Loop Replacements in a Nanobody Against a CP12 Domain-Containing Protein

The target is a CP12 domain-containing protein from Synechococcus elongatus: MTLTLQDRITEARSEAHQTCATFGKDDPQCRVAWDILEELQAEAAHHPEKTLREKAYRNYCDEFPNADECRMYDV

The starting nanobody, with residues counted sequentially along the chain: EVQLQASGGGLVQAGGSLRLSCAASRSDLSGYGIGWYRQAPGKQRELVASILSSGRTFYPDSVKGRFAISRDNAENTVYLQMNSLKPEDTAVYYCNTVEGSAGGFWGQGTQVTVSS

Here is the predicted structure of the unmutated complex.
Amino acid sequence: MTLTLQDRITEARSEAHQTCATFGKDDPQCRVAWDILEELQAEAAHHPEKTLREKAYRNYCDEFPNADECRMYDV
Amino acid sequence: EVQLQASGGGLVQAGGSLRLSCAASRSDLSGYGIGWYRQAPGKQRELVASILSSGRTFYPDSVKGRFAISRDNAENTVYLQMNSLKPEDTAVYYCNTVEGSAGGFWGQGTQVTVSS
Repeated sequence: MTLTLQDRITEARSEAHQTCATFGKDDPQCRVAWDILEELQAEAAHHPEKTLREKAYRNYCDEFPNADECRMYDV
Repeated sequence: EVQLQASGGGLVQAGGSLRLSCAASRSDLSGYGIGWYRQAPGKQRELVASILSSGRTFYPDSVKGRFAISRDNAENTVYLQMNSLKPEDTAVYYCNTVEGSAGGFWGQGTQVTVSS
């Protein structure tokens, strides 16, 4: 299954909260988790057409599930 | 799910200022990047300001130096201060999480009209 940028941000936010709860907010793993989230948020803010392209691909593949480009993605 | 309400729009003369508000009713915004977007009739919606979970901000050149986004964690609200307004800033303004904008989920916006 191909995750959208929206899905990746949602997962990264959850991971940041869990990692910081597990290791403490001063731990490098907590810092890295928040940095990953911030990079994904920046991508969504700066390049909305990339996010729109991902959504358009999903919508196209929902309509034409047997198209060659849609058969290259896992379900 | 985060639900955001944009408000504060109105009619203003060129050169004037307005402050827009983006408030969450039930969700803590601390882990979210928030963007302000605008759409004029017949045009695509465009980003005009964003503030990331870290507090880092971004502005396109068309508004840089005139618009300022800020976050008030105590009020769980994000603001857009718009200064030196121009007629080309006339649009419906929307706020959304940056990932919500990608999902195509948009609430009602607030109309900003700048007269010459």

Nobody has made or tested any binder described here; the structures and the binding effects alike are computed predictions.

1. If we swap in the variant with Gly31 to Arg and Phe58 to Ser, does the binder hold onto the target any differently? Gly31 sits in CDR1, the first of the nanobody's three binding loops, and Phe58 belongs to CDR2, the second. The starting design's placement is too uncertain to say what either touches. Result: Yes, it is predicted to lose hold, and the starting design stays the incumbent. The variant's placement is just as uncertain, so contacts cannot explain the drop. Losing the aromatic ring at 58 may contribute, but the two replacements are not separated.

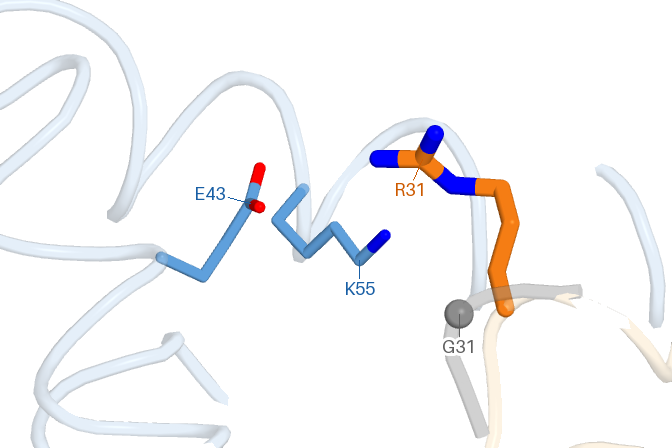
Close-up of Gly31 to Arg near target residues Glu43 and Lys55, with the old side chain gray, the new one orange and the target's residues blue; the old binder is laid onto the new pose. These views use one predicted model apiece and draw its polar contacts as dashes; the description keeps to bonds found in a majority of the models.

2. True or false: Gly33 to Tyr plus Ser50 to Trp makes the binder a weaker binder of the target. Gly33 is in CDR1 and Ser50 in CDR2, and the incumbent's contacts at both are still unresolved. Result: True, it is predicted to become weaker, so the incumbent stays. Both replacements add a large aromatic side chain, but with no reliable pose for the variant either, the reason stays open.

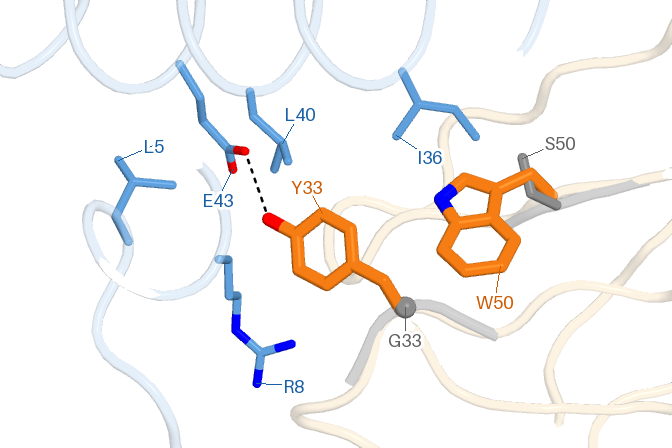
Close-up of Gly33 to Tyr and Ser50 to Trp near target residues Leu5, Arg8, Ile36, Leu40 and Glu43, with the old binder laid onto the new pose.

3. Would you be so kind as to tell me whether the Tyr32 to Ser variant is predicted to bind the target more tightly or more loosely than the incumbent? Tyr32 is in CDR1, and its partners on the target cannot yet be read with confidence. Result: More loosely, unfortunately, by prediction; the incumbent stays. This replacement is made alone, so the loss belongs to it. The new contacts are unclear too, but a small polar serine cannot offer the broad surface of a tyrosine ring, which is a likely reason.

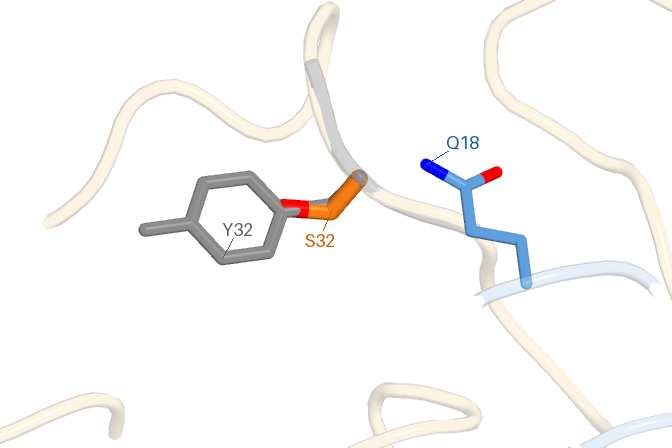
Close-up of Tyr32 to Ser near target residue Gln18, with the old binder laid onto the new pose.

4. Estimate whether Tyr32 to Pro, Ser54 to Arg and Glu99 to Leu, made together, improve, impair or maintain binding. They fall in CDR1, CDR2 and CDR3 respectively, and the incumbent's contacts at all three remain uncertain. Result: Likely impair; the variant is predicted to bind worse, and the incumbent stays. Its own pose is no clearer. Position 32 again loses its aromatic ring and position 99 loses a negative charge, but nothing here shows which replacement matters.

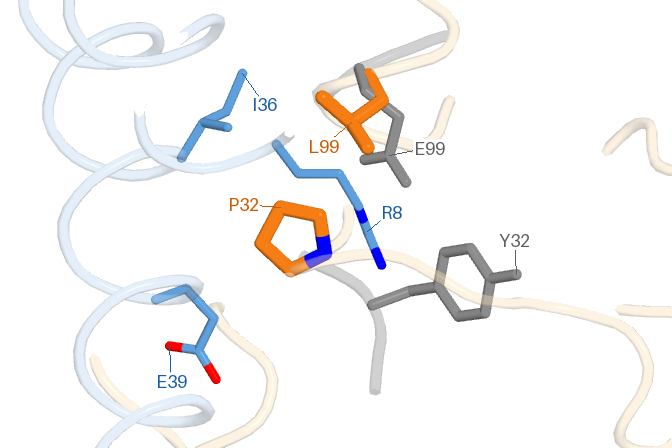
Close-up of Tyr32 to Pro and Glu99 to Leu near target residues Arg8, Ile36 and Glu39, with the old binder laid onto the new pose.

5. Is Ser54 to Arg something I'd regret ordering, binding-wise? This time the CDR2 replacement stands alone, and what Ser54 touches is still unresolved. Result: No, it is predicted to improve binding, and the variant becomes the new incumbent, carrying Arg54 forward. The pose is now readable: Arg54 lies against the target's Trp34 and Glu38, and its backbone hydrogen-bonds to Glu38. A positive side chain beside an acidic residue is the likely benefit.

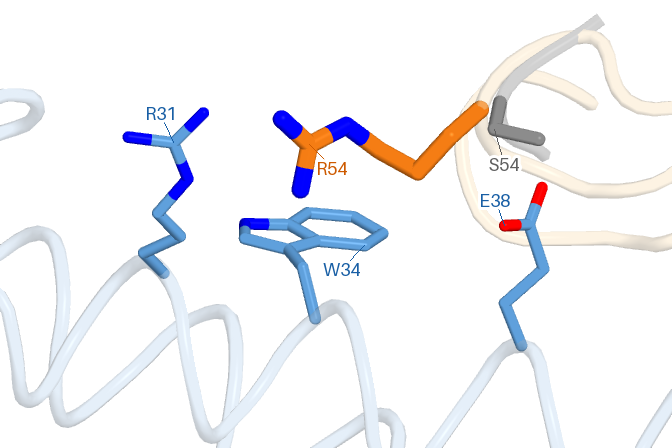
Close-up of Ser54 to Arg near target residues Arg31, Trp34 and Glu38.

6. If we swap in the variant with Ser53 to Glu, Val98 to Leu and Glu99 to Ser, does the binder hold on any differently? In the incumbent, Ser53 in CDR2 rests on the target's Trp34 and hydrogen-bonds to Gln41, partly through its backbone. In CDR3, Val98 packs against target Gln41, Ala44 and Ala45, while Glu99 contacts Gln6 and Ile9 and forms a salt bridge with Arg13. Result: Yes, it is predicted to lose hold by a wide margin, and the incumbent stays. The variant no longer has a trustworthy pose. Losing the charge pair with Arg13 is a plausible cause, but the three replacements cannot be told apart.

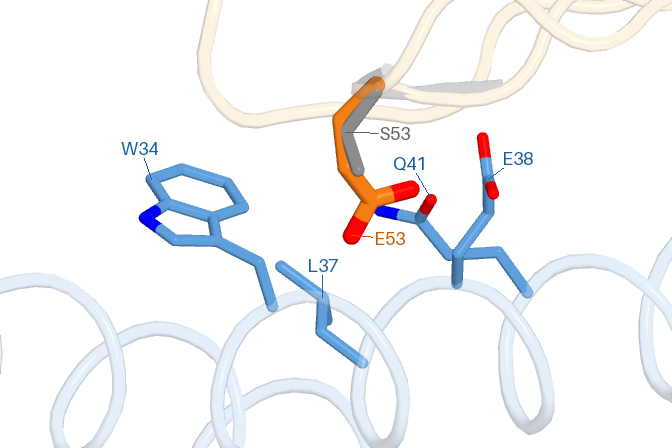
Close-up of Ser53 to Glu near target residues Trp34, Leu37, Glu38 and Gln41, with the variant laid onto the earlier design's pose.

7. True or false: Gly31 to Tyr, Ser53 to Gly and Gly103 to Asp, taken together, make the binder a weaker binder of the target. In the incumbent, the backbone of Gly31 hydrogen-bonds to target Arg13 and Gln41, Ser53 touches Trp34 and Gln41 as before, and Gly103 in CDR3 has no lasting contact. Result: False, it is predicted to become a much stronger binder, and all three replacements are carried forward. Tyr31 keeps the backbone bonds and adds packing on target Arg13, Ala16, His17 and Trp34. The binder shifts, Gly53's backbone now bonds to Glu38, Arg54 gains a salt bridge with Glu38, and Asp103 only grazes Lys55. The large ring at 31 probably helps by covering surface that glycine cannot, though its share is not isolated.

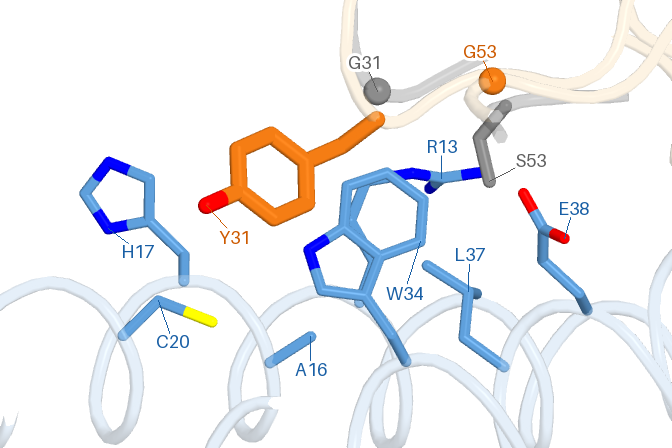
Close-up of Gly31 to Tyr and Ser53 to Gly near target residues Arg13, Ala16, His17, Cys20, Trp34, Leu37 and Glu38.

8. Would you be so kind as to tell me whether the Asp103 to Met variant is predicted to bind more tightly or more loosely than the incumbent? Asp103, in CDR3, makes only slight contact with the target's Lys55. Result: Far more loosely, by prediction, so the incumbent stays. Met103 actually touches more, packing on target Gln6 and Lys55 with a backbone bond to Lys55. Yet the backbone bonds from Gly53 to Glu38 and from Gly100 and Ser101 to Gln6 disappear. The likely reason is that the new contacts do not repay those losses.

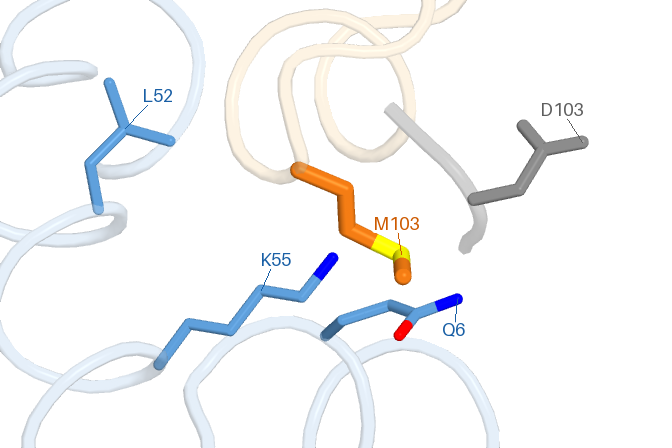
Close-up of Asp103 to Met near target residues Gln6, Leu52 and Lys55, with the old binder laid onto the new pose.

9. Estimate whether Gly33 to Leu plus Ser50 to Tyr improves, impairs or maintains binding. In the incumbent, Gly33 just reaches the target's Gln41, and Ser50 just reaches Ala45. Result: Likely improves; the variant is predicted to bind better and becomes the incumbent, with Leu33 and Tyr50 carried forward. Leu33 packs on target Gln41 and Ala45, while Tyr50 packs on Ala42, Ala45 and His46 and hydrogen-bonds to His46. The pose shifts, and some CDR3 backbone bonds to Gln6 are exchanged. Larger, greasier side chains probably suit this alanine-lined patch, but the pair arrives together.

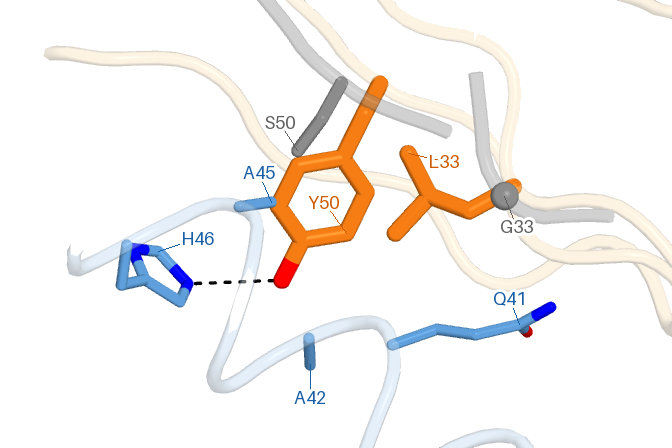
Close-up of Gly33 to Leu and Ser50 to Tyr near target residues Gln41, Ala42, Ala45 and His46.

10. Is the combination of Leu33 to Gly, Arg54 to Ser and Phe58 to Tyr something I'd regret ordering, binding-wise? Leu33 packs on target Gln41 and Ala45, and Phe58 on His46. Arg54 packs on Trp34 and Glu38, forms salt bridges with Asp35 and Glu38, and keeps its backbone bond to Glu38. Result: Probably; binding is predicted to get far worse, and the incumbent stays. The variant's pose is unreliable. Removing both a greasy contact and a positive charge is a likely cause, with no way to divide the blame.

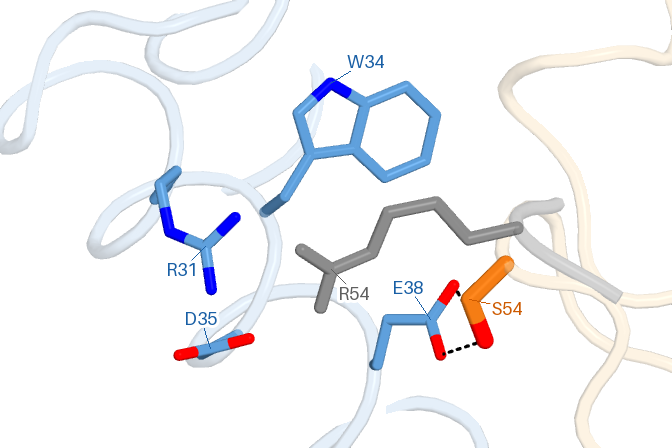
Close-up of Arg54 to Ser near target residues Arg31, Trp34, Asp35 and Glu38.

11. If we swap in the variant with Leu33 to Gly, Gly53 to Ser and Arg54 to Ser, does the binder hold on any differently? Leu33 covers target Gln41 and Ala45, Gly53's backbone bonds to Glu38, and Arg54 pairs with the acids Asp35 and Glu38. Result: Yes, it is predicted to lose hold badly; the incumbent stays. No dependable contacts remain to inspect. The missing charge at 54 may matter, but it is lost alongside two other changes.

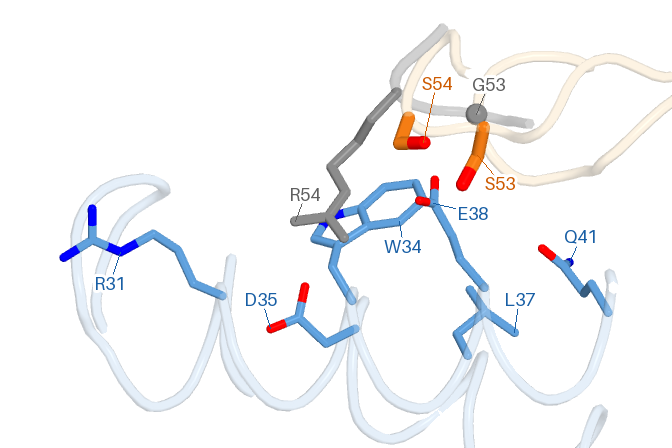
Close-up of Gly53 to Ser and Arg54 to Ser near target residues Arg31, Trp34, Asp35, Leu37, Glu38 and Gln41, with the variant laid onto the earlier design's pose.

12. True or false: Leu33 to Ala, Gly53 to Ser and Arg54 to Val together make the binder a weaker binder of the target. The incumbent's contacts at stake are the same: Leu33 on target Gln41 and Ala45, Gly53's backbone to Glu38, and Arg54 with Trp34, Asp35 and Glu38. Result: True, it is predicted to become far weaker, and the incumbent stays. The new pose cannot be trusted. Valine is greasy but uncharged, so it cannot pair with the target's acids, a probable part of the loss.

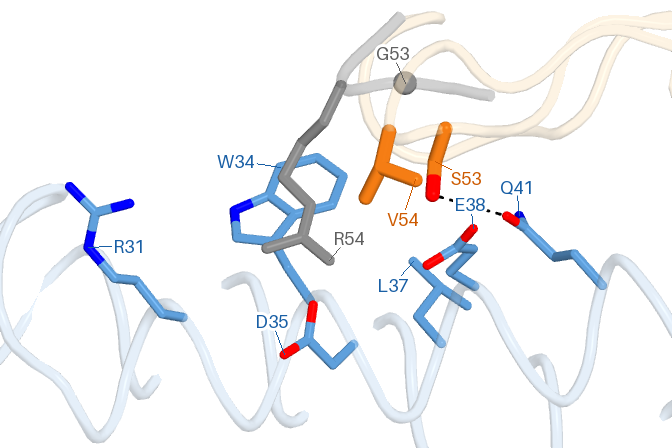
Close-up of Gly53 to Ser and Arg54 to Val near target residues Arg31, Trp34, Asp35, Leu37, Glu38 and Gln41.

13. Would you be so kind as to tell me whether the variant with Leu33 to Thr, Gly53 to Tyr and Arg54 to Ala is predicted to bind more tightly or more loosely than the incumbent? It alters the same three places, where Leu33 meets target Gln41 and Ala45, Gly53's backbone meets Glu38, and Arg54 meets Trp34, Asp35 and Glu38. Result: Much more loosely, by prediction; the incumbent stays. Again the pose is unclear. Alanine at 54 brings no charge for the acids, which may contribute, though the trio cannot be untangled.

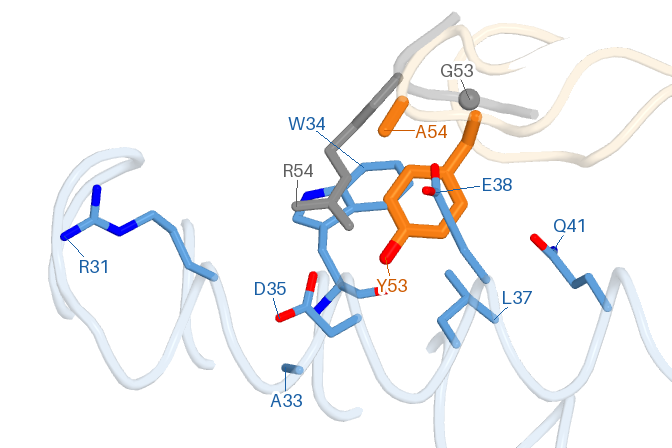
Close-up of Gly53 to Tyr and Arg54 to Ala near target residues Arg31, Ala33, Trp34, Asp35, Leu37, Glu38 and Gln41, with the variant laid onto the earlier design's pose.

14. Estimate whether Arg54 to Ser plus Ala102 to Val improves, impairs or maintains binding. Arg54 holds target Trp34, Asp35 and Glu38, and Ala102 in CDR3 packs on Gln6. Result: Likely impairs; binding is predicted to be worse, and the incumbent stays. This pose is readable. Ser54 still hydrogen-bonds to Glu38, and Val102 spreads over target Gln6, Thr51 and Leu52. But both salt bridges are gone, which probably outweighs the added packing.

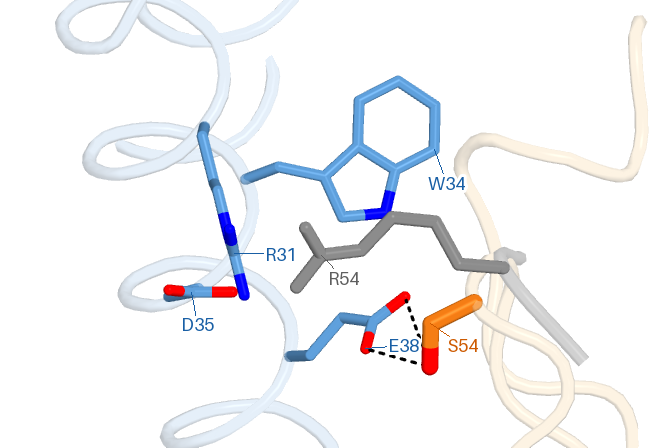
Close-up of Arg54 to Ser near target residues Arg31, Trp34, Asp35 and Glu38.

15. Is Tyr32 to Glu plus Tyr50 to Trp something I'd regret ordering, binding-wise? Tyr32 packs on the target's Arg13; Tyr50 packs on Ala42, Ala45 and His46 and hydrogen-bonds to His46. Result: Probably; binding is predicted to get worse, and the incumbent stays. Glu32 forms a salt bridge with Arg13, and Trp50 keeps His46 and Ala42 but loses Ala45. Val98's backbone bond to Gln6 also goes. The new charge pair apparently does not make up for what is lost.

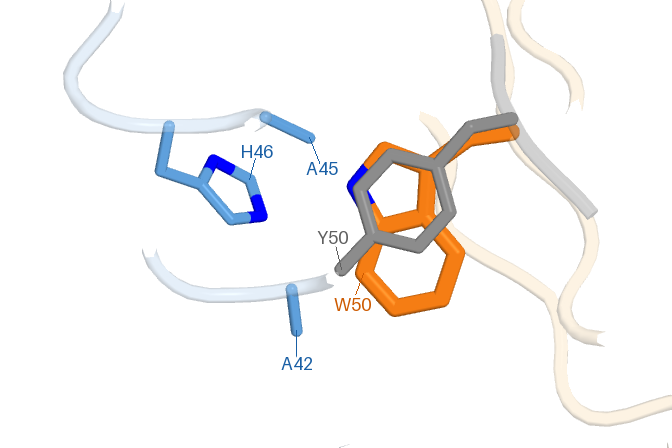
Close-up of Tyr50 to Trp near target residues Ala42, Ala45 and His46.

16. If we swap in the variant with Tyr32 to Trp and Gly53 to Val, does the binder hold on any differently? Tyr32 packs on target Arg13, and Gly53 offers its backbone to Glu38. Result: Yes, it is predicted to lose hold by a wide margin; the incumbent stays. Trp32 still packs on Arg13, and Val53 gains Trp34, Leu37 and Glu38. However, the backbone bond at 53 and Arg54's salt bridge with Glu38 both vanish. Valine's extra bulk may disturb this spot, though the double change leaves that unproven.

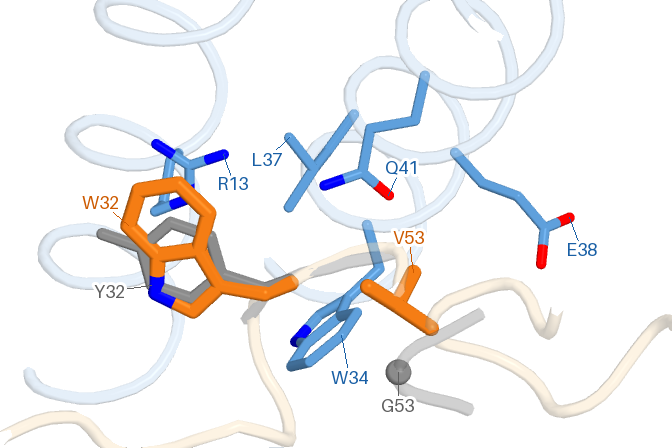
Close-up of Tyr32 to Trp and Gly53 to Val near target residues Arg13, Trp34, Leu37, Glu38 and Gln41.

17. True or false: Leu33 to Gly plus Arg54 to Ser makes the binder a weaker binder of the target. Leu33 packs on target Gln41 and Ala45, and Arg54 pairs with Asp35 and Glu38 while resting on Trp34. Result: True, it is predicted to become far weaker, and the incumbent stays. Gly33 now has only a faint touch on Gln41, and Ser54 keeps hydrogen bonds to Glu38 without the salt bridges. Lost greasy packing and lost charge likely both count, in unknown proportion.

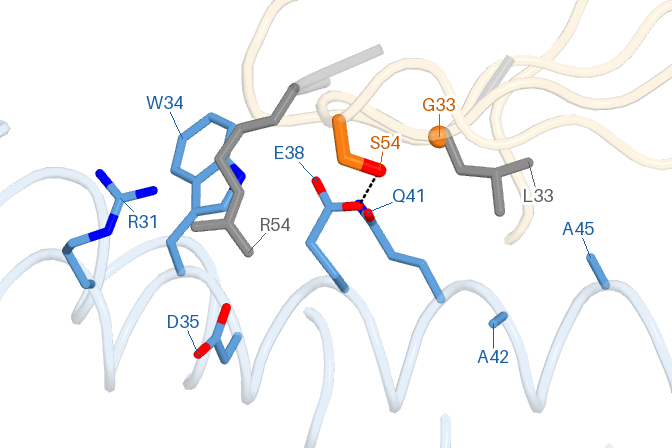
Close-up of Leu33 to Gly and Arg54 to Ser near target residues Arg31, Trp34, Asp35, Glu38, Gln41, Ala42 and Ala45.

The best design overall is the variant from paragraph 9, predicted to bind far better than the starting nanobody. It carries Tyr31, Leu33, Tyr50, Gly53, Arg54 and Asp103: EVQLQASGGGLVQAGGSLRLSCAASRSDLSYYLIGWYRQAPGKQRELVAYILGRGRTFYPDSVKGRFAISRDNAENTVYLQMNSLKPEDTAVYYCNTVEGSADGFWGQGTQVTVSS

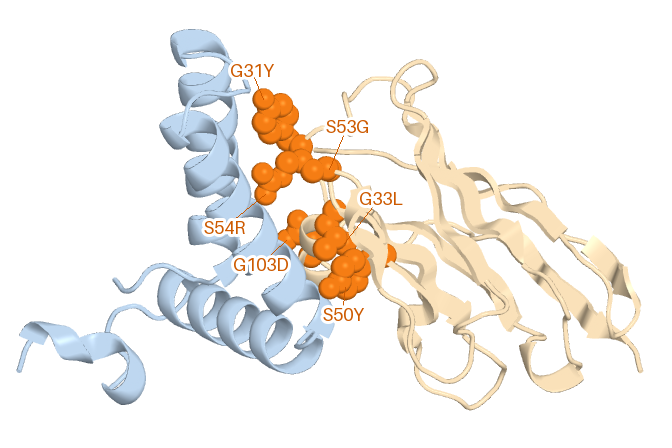
The whole final complex, with the target pale blue, the binder pale orange and the side chains that differ from the start shown as orange spheres.

What this target wants from a binder

The predictions favor a positive side chain at binder position 54, facing the target's Trp34, Asp35 and Glu38. Arginine is predicted to help there on its own, and every later variant that removes it ranks lower, always with other changes alongside. They also favor tyrosine at 32, against Arg13: serine alone is predicted to weaken binding, and variants carrying proline, glutamate or tryptophan there, each with other changes, also rank lower.

Tyrosine at 31, leucine at 33 and tyrosine at 50 appear to suit the helical surface running from Arg13 to His46, but each arrives with partners, so their separate worth is unknown. Glycine at 53 looks preferable to bulkier choices, with the same doubt. In CDR3, the predictions favor keeping Asp103 rather than methionine, a clear single-replacement result, and keeping Glu99, whose charge complements Arg13, though it is only ever changed in combination.

What to avoid, on these predictions, is giving up the charge at 54 or the ring at 32, and assuming that more contact means better predicted binding: Met103 and Val53 both gain packing in variants that rank far worse.